# Side-chain swaps in an antibody Fv against an AbrB/MazE/SpoVT family protein

The binder, an antibody Fv, covered a surface of strands and neighbouring loops on a bacterial AbrB/MazE/SpoVT family DNA-binding domain-containing protein. This surface mixed basic, acidic and hydrophobic side chains.

Target sequence: MSRDKVTIFKQYPLKEGQKIRLIGGKRGGDWLVIGVDEKKARLKCPISGVEVEWDRFFSFTEELEDEEWPLKE

Starting design: VH: EVKLEESGGGLVQPGGSMKLSCVASGIDIILLDLSWVRQSPEKGLEWVAEIEPKHRNYATHYAASVKGRFTISRDDSKSSVYLQMNNLRPEDTGIYYCTTIGEESGAMDYWGQGTSLTVSS VL: DIVLTQSPASLAVSLGQRATISCRASESVEFFGTSYLNWFQQRPGQPPKLLIYAASKLQSGVPARFSGSGSGTDFSLNIHPMEEDDTAMYFCQQDVDYPLTFGGGTKLEIK

Predicted starting complex, target first:
């Protein structure tokens, strides 16, 4: 019986037209995704017009403490 | 031509107060973050305070060394930003610059020529 | 607070050669894949002037002989070819989060 710590990665791509809200930090606030390519997204503050270029994919991780690893077919 | 012009510096005794002003011309500051940065031989360049625009509810941010003593404010109708400095200390001595945060760069793109503050007995 | 350490403190470079100035951050200045590290030039008696933003992007009006590189915690400013007008102090600065902080500066002069 194999019981391991397993880190789960979940990725979420930004999509053109998406409206997001970042909570906290210097660049917190509302951003509109105005363009994407394979790796990057361009975002714009809808009020000021300030633009940023950020990674397109967000990754979230979760640590599972007592998981079977590897999973068997 | 974009121009930022600071004023209000001078000689003041420890514990005293001073208000700095900065007037911007050739640029619309309504949508921009605005900052004060000071410079001294001992500490080099040191960010002091920043104020966000109206659509960000004029949020303010301060360096720990000045928090509670300094107040940044703006008057967009006068194209101006201010720094009220209370309970001044010798370590506040330096040249004070106002700056704009550029829309494209997100960085301090325009700077004034600075106004000198000396806090000494 | 994010501490920026510049090296060297002083540098002399012959005309036409390459000048390289380093900046190391005490913690990452990266936010969503962008390093928020800027470079400024300050000539004597003048305010700082923005050269490079977001680690490697050239500010409008700045000559192409200036370039920035690096990511995360380790950054460099390159000047090639070195010209007489490049004699100045150079500062790195991070704006990833508050408080904004500057490096201690590097004095660059013609050898």
């Amino acid at each position: 019986m194999s019981r391991d710590k397993v880190t789960i990665f979940k990725q979420y791509p930004l999509k053109e037209g998406q409206k997001i809200r970042l909570i906290g930090g210097k660049r917190g606030g509302d951003w509109l995704v105005i363009g994407v390519d394979e790796k990057k997204a361009r975002l714009k503050c809808p009020i000021s017009g300030v633009e940023v270029e950020w990674d397109r994919f967000f990754s979230f991780t979760e640590e599972l403490e007592d998981e079977e690893w590897p999973l068997k077919e | 031509e974009v121009k930022l012009e600071e004023s209000g510096g001078g000689l003041v005794q420890p514990g005293g107060s001073m208000k700095l002003s900065c007037v911007a011309s050739g640029i619309d500051i309504i949508l921009l973050d605005l900052s004060w940065v000071r410079q001294s031989p001992e500490k080099g360049l040191e960010w002091v305070a920043e104020i966000e625009p109206k659509h960000r509810n004029y949020a303010t941010h301060y360096a720990a060394s000045v928090k509670g003593r300094f107040t940044i404010s703006r008057d967009d109708s006068k194209s101006s930003v201010y720094l009220q400095m209370n309970n001044l200390r010798p370590e506040d001595t330096g040249i004070y610059y106002c700056t704009t945060i550029g829309e494209e760069s997100g960085a301090m793109d325009y700077w004034g020529q600075g106004t000198s503050l000396t806090v000494s007995s | 607070d994010i501490v920026l350490t510049q090296s060297p403190a002083s540098l002399a470079v012959s005309l036409g050669q390459r000048a390289t100035i380093s900046c190391r951050a005490s913690e990452s200045v990266e936010f969503f894949g962008t390093s928020y590290l800027n470079w400024f030039q300050q000539r004597p008696g003048q305010p700082p002037k923005l050269l490079i933003y977001a680690a490697s992007k050239l500010q409008s009006g700045v000559p192409a002989r200036f370039s920035g590189s690096g990511s995360g915690t380790d950054f460099s400013l390159n000047i090639h070819p070195m010209e007489e007008d490049d004699t100045a102090m150079y500062f790195c600065q991070q704006d990833v989060d508050y408080p904004l902080t500057f490096g201690g500066g590097t004095k660059l002069e013609i050898k």

The site included a basic loop (target K26, R27 and G28), a largely nonpolar stretch around target I47, and a strand carrying target E51, E53, W54 and D55. Binder residues are labelled VH or VL and numbered sequentially along each chain. Every complex was modeled, and every outcome was predicted from those models rather than measured.

## Trial 1

The first swaps were VH L31I + VL Y36N + VL D95E. VH L31 had rested on target S48, VL Y36 had lain against target R27 and hydrogen-bonded to W54, and VL D95 had held target R27 by a salt bridge and a backbone hydrogen bond.

Predicted affinity decreased sharply from that of the starting design, and the complex could not be modeled reliably. Asparagine lacks tyrosine's ring and glutamate reaches further than aspartate, so either may have disturbed the fit around target R27.

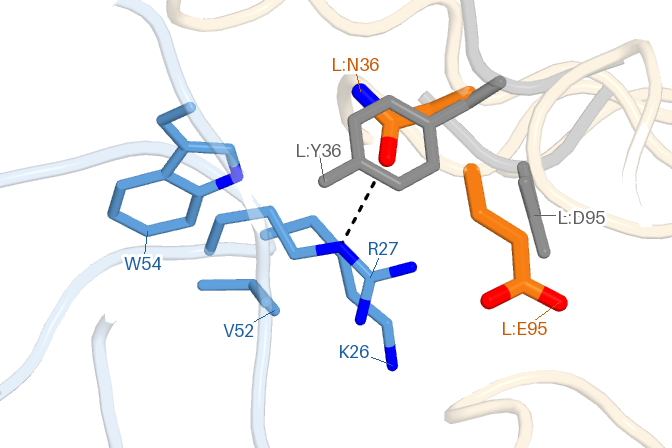
VL Y36N + VL D95E, with old side chains in gray, new ones in orange, and target K26, R27, V52 and W54 in blue. The close-ups each come from a single predicted structure, whose polar contacts are dashed; the discussion ignores those that don't recur across predictions.

## Trial 2

VL F31L + VL Y36R replaced two rings that both contacted target R27 and W54, with VL F31 also reaching target L22. The pair was predicted to impair binding severely and gave no dependable pose. Lost aromatic packing and a positive charge beside target R27 were plausible causes.

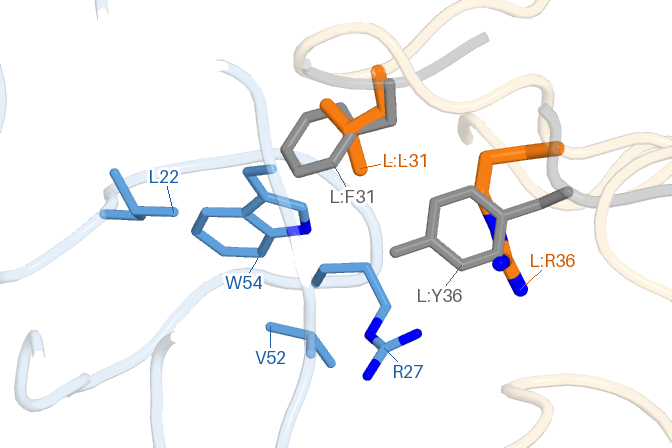
VL F31L + VL Y36R beside target L22, R27, V52 and W54.

## Trial 3

VH E103M + VL G33H + VL K57Y changed a glutamate lying against target V50, a glycine grazing target K40 and D55, and a lysine salt-bridged to target E53. A large decrease in predicted affinity followed. The binder's placement was uncertain, so no contacts could explain the loss.

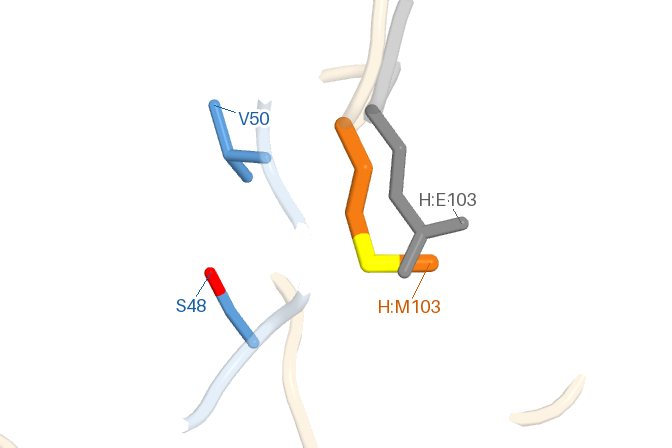
VH E103M near target S48 and V50.

## Trial 4

Before the swaps VH G106F + VL F31N + VL Y98S, the glycine had only brushed target R27, the phenylalanine had covered target L22, R27 and W54, and the tyrosine had leaned on target K26. Predicted affinity fell steeply, and no trustworthy complex emerged. Two small polar residues may have given up packing, or the added ring may have crowded the interface.

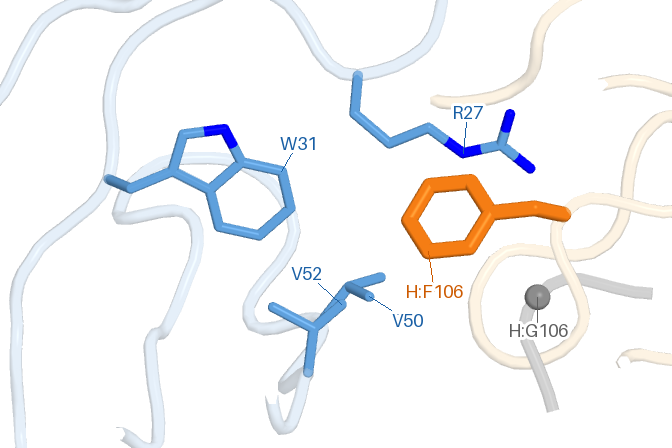
VH G106F among target R27, W31, V50 and V52.

## Trial 5

VH L31I + VL F31L + VL K57L altered, respectively, the contact with target S48, the ring against target L22, R27 and W54, and the salt bridge to target E53. Predicted affinity was essentially unchanged, and the starting design remained the running best.

VH I31 still met target S48, VL L31 kept only target R27, and VL L57 had no stable partner. VH E103 also left target V50. New salt bridges from VH D33 and VH E50 to target K26 may have offset these losses.

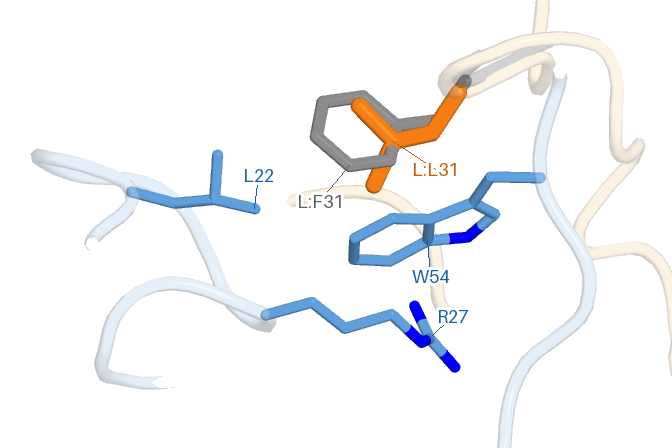
VL F31L with target L22, R27 and W54.

## Trial 6

The single swap VH H55F replaced a histidine that touched target I47. It was predicted to improve binding and was carried into the running best. The phenylalanine spread across target C45, I47 and S48, suggesting that a nonpolar ring suited this uncharged patch better than the more polar imidazole.

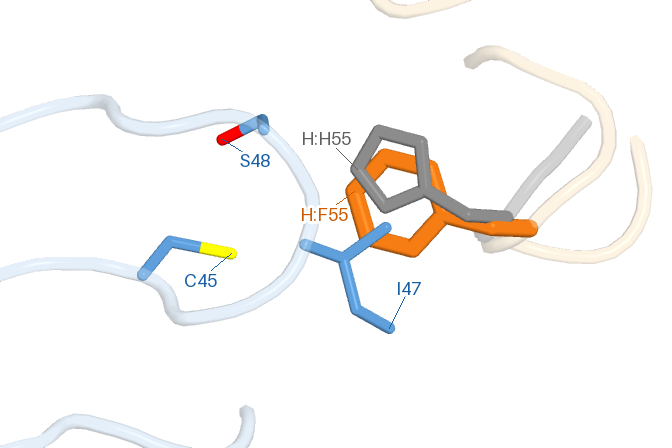
VH H55F with target C45, I47 and S48.

## Trial 7

VL G33R + VL Y36I changed a glycine that now made a backbone hydrogen bond to target K40, along with the tyrosine spanning target R27 and W54. Predicted affinity decreased greatly, with no reliable pose. Isoleucine offers neither a flat ring nor a hydroxyl, which may have contributed, although the arginine's effect could not be separated.

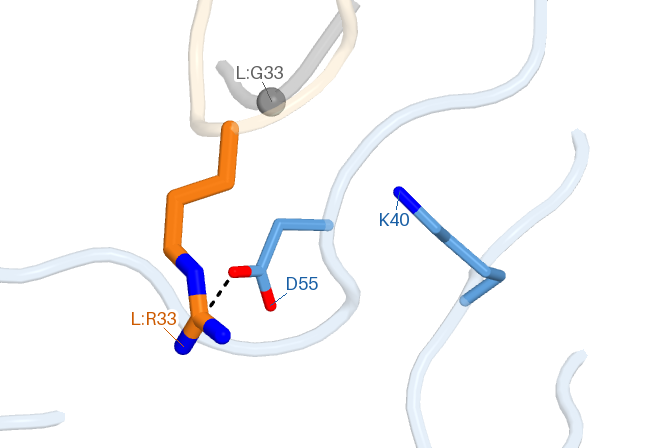
VL G33R near target K40 and D55.

## Trial 8

VH L31I + VH F55L + VL Y36W exchanged two residues on the target patch formed by C45, I47 and S48, plus the tyrosine contacting target R27 and W54. The combination was predicted to impair binding heavily, and its geometry remained uncertain. Tryptophan is aromatic but bulkier than tyrosine and lacks its hydroxyl, so it may have fitted poorly. Losing the VH F55 ring could have added to the cost.

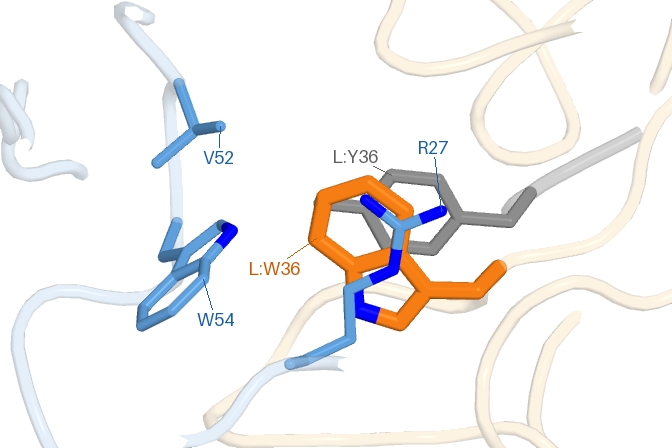
VL Y36W beside target R27, V52 and W54.

## Trial 9

In VL G33S + VL Y36L + VL D95I, the original glycine had bonded to target K40, while the tyrosine and aspartate had both engaged target R27. Predicted affinity dropped far below that of the running best. No pose was dependable, but aliphatic side chains could supply neither the hydrogen bond to target W54 nor the salt bridge to R27, a likely handicap.

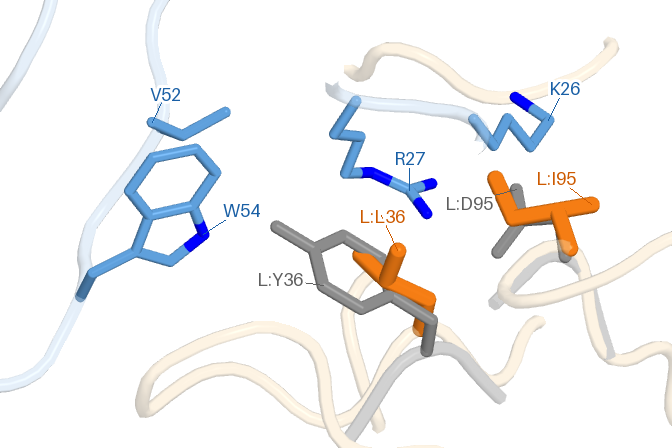
VL Y36L + VL D95I, superimposed on the earlier design's pose, with target K26, R27, V52 and W54.

## Trial 10

VL T34F + VL Y36R replaced two hydrogen-bonding residues, the threonine paired with the backbone of target E53 and the tyrosine with target W54. The result was a large decrease in predicted affinity and an unresolved binding mode. Phenylalanine's lack of a hydroxyl and repulsion between the arginine and target R27 were both possible reasons.

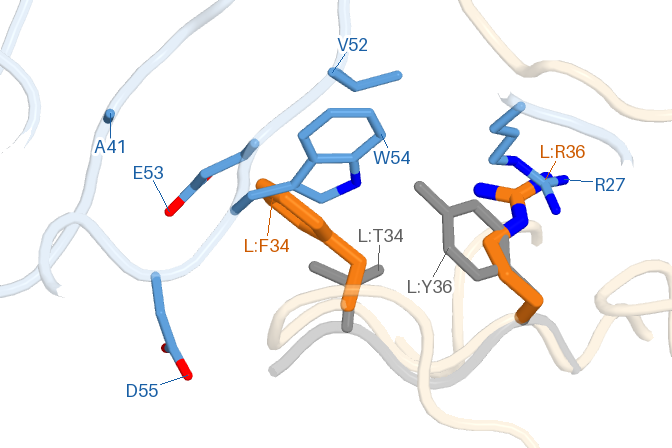
VL T34F + VL Y36R, overlaid on the earlier design's pose, with target R27, E53, W54 and D55.

## Trial 11

VL G33H + VL D95Y + VL L100D altered the residues that bonded to target K40, salt-bridged to target R27 and lay against target K26, respectively. These swaps were predicted to impair binding greatly, and the model gave no firm placement. An acid introduced near target K26 apparently did not make up for the other changes, which included removing the charged partner of target R27.

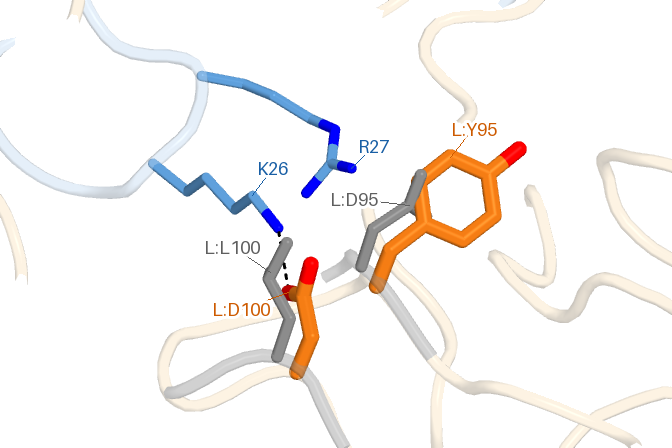
VL D95Y + VL L100D with target K26 and R27.

## Trial 12

VL G33R + VL D95E enlarged the glycine bonded to target K40 and lengthened the aspartate paired with target R27. Predicted affinity decreased sharply.

VL R33 kept the backbone bond to target K40 and added packing and a salt bridge with target D55. VL E95 kept its backbone bond to target R27 but lost the salt bridge. This suggested that the acid's reach mattered as well as its charge, though the arginine could have shared the blame.

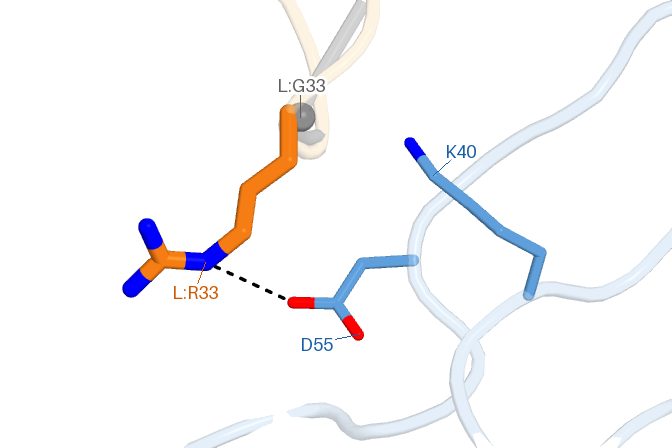
VL G33R alongside target K40 and D55.

## Trial 13

VH E50W + VL Y36K replaced a glutamate in marginal contact with target K26 and the tyrosine against target R27 and W54. Binding was predicted to be far weaker, and no credible pose was found. Removing an acid and adding a base probably made the binder less complementary to the target's basic loop.

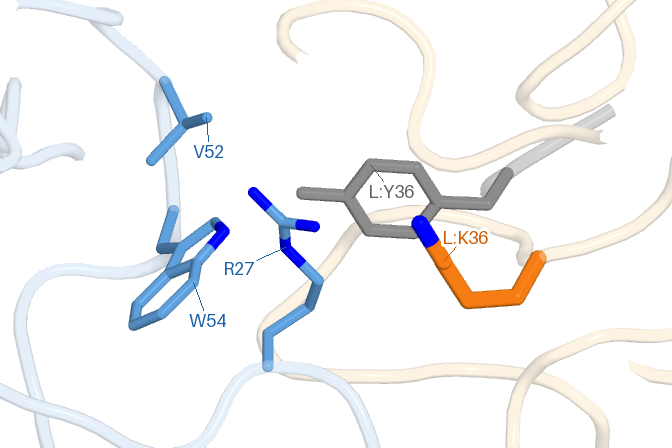
VL Y36K near target R27, V52 and W54.

## Trial 14

VL G33I changed only the glycine whose backbone bonded to target K40. Predicted affinity decreased. The isoleucine lay against target K40, W54 and D55, but the hydrogen bond disappeared, as did the contact of VL F32 with target L22 and the salt bridge from VL K57 to target E53. A branched side chain may have shifted a loop that relied on glycine's backbone freedom.

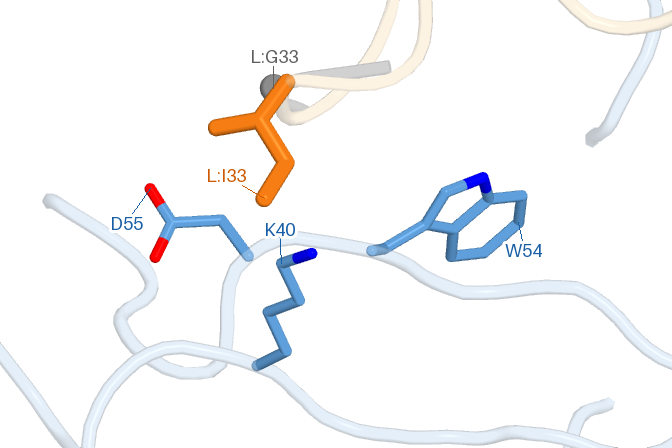
VL G33I with target K40, W54 and D55.

## Trial 15

VL F32Y + VL G33R altered adjacent residues. The phenylalanine had contacted target L22, W54 and F58 and shared a backbone hydrogen bond with D55, while the glycine had bonded to target K40. The pair was predicted to impair binding.

VL Y32 lost only target L22, and VL R33 traded the target K40 bond for packing and a salt bridge with D55. Because the same arginine accompanied a larger loss in trial 12, VL D95E had probably contributed there.

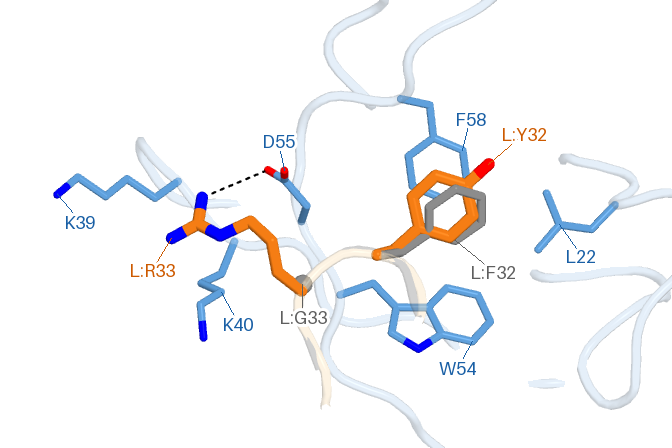
VL F32Y + VL G33R among target L22, K40, W54, D55 and F58.

## Trial 16

VH E103T + VL F31Y + VL V96E changed a glutamate that by now only skimmed target S48, V50 and E51, the ring on target L22, R27 and W54, and a valine whose backbone bonded to target R27. Predicted affinity increased, and all three swaps joined the running best.

VH T103 settled against target V50 and formed a backbone-to-backbone hydrogen bond with E51. VL Y31 retained target R27 and W54 but not L22, VL E96 kept the backbone bond, and VL L100 lost target K26. Closer pairing with the target strand or extra negative charge near the basic loop may have helped, but no swap was tested alone.

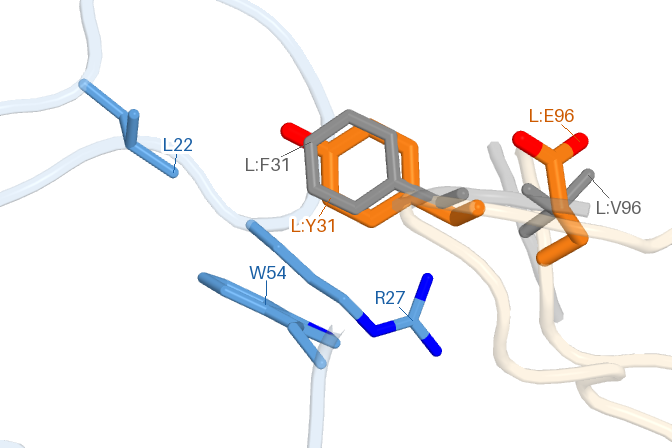
VL F31Y + VL V96E beside target L22, R27 and W54.

## Trial 17

VH L31Y + VL F32I replaced a leucine then resting on target I47 and S48, and a phenylalanine touching target L22 and W54 with a backbone bond to D55. Together they were predicted to improve binding, and the variant became the running best.

VH Y31 covered the same two residues. VL I32 met target W54 and F58 and preserved the backbone bond, while VL K57 gained packing against target E53. A broader ring over target I47 or a better-seated VL loop could have explained the gain.

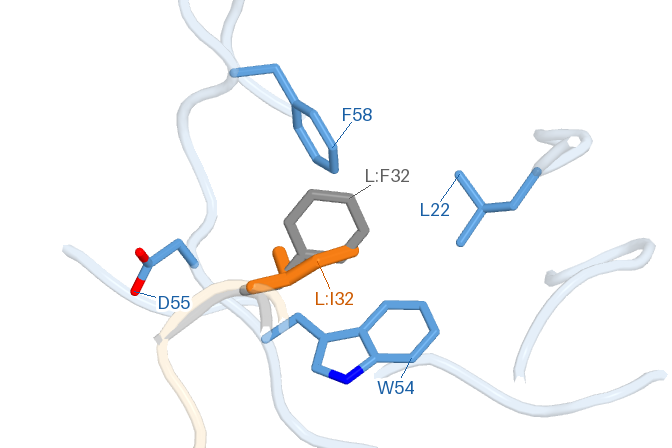
VL F32I with target L22, W54, D55 and F58.

## Overall result and target preferences

The best design came from trial 17 and carried VH L31Y + VH H55F + VH E103T + VL F31Y + VL F32I + VL V96E. Its predicted affinity was far above that of the starting design, and its interface was modeled with confidence.

Final design: VH: EVKLEESGGGLVQPGGSMKLSCVASGIDIIYLDLSWVRQSPEKGLEWVAEIEPKFRNYATHYAASVKGRFTISRDDSKSSVYLQMNNLRPEDTGIYYCTTIGTESGAMDYWGQGTSLTVSS VL: DIVLTQSPASLAVSLGQRATISCRASESVEYIGTSYLNWFQQRPGQPPKLLIYAASKLQSGVPARFSGSGSGTDFSLNIHPMEEDDTAMYFCQQDEDYPLTFGGGTKLEIK

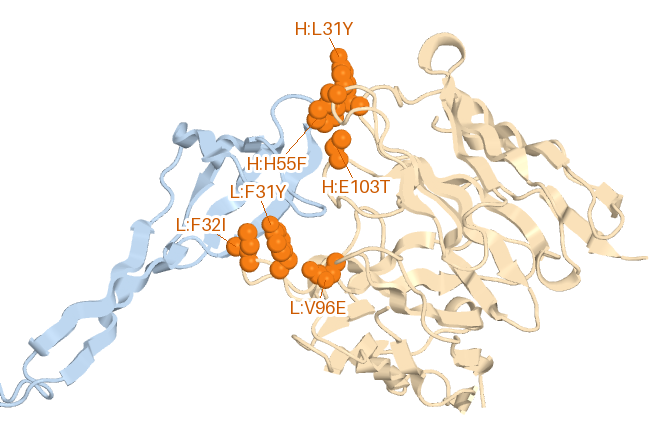
The whole final complex, with the target in pale blue, the binder in pale orange and side chains that differ from the start as orange spheres.

The predictions favored surrounding target R27 with aromatic rings at VL 31 and VL 36 and a short acid at VL 95, while VL Y98 covered target K26. They favored a nonpolar ring at VH 55 over target C45, I47 and S48, the only gain traced to a single swap, and accommodated tyrosine at VH 31 on the same patch. Along the target strand, the preferred design bonded to the backbone through VH T103, VL T34 and a hydrophobic residue at VL 32, and paired VL K57 with target E53.

The predictions disfavored every variant that replaced VL Y36 or VL D95, although those swaps always came with others. They also favored keeping glycine at VL 33, where bulkier side chains could add contacts yet accompanied lower predicted affinity.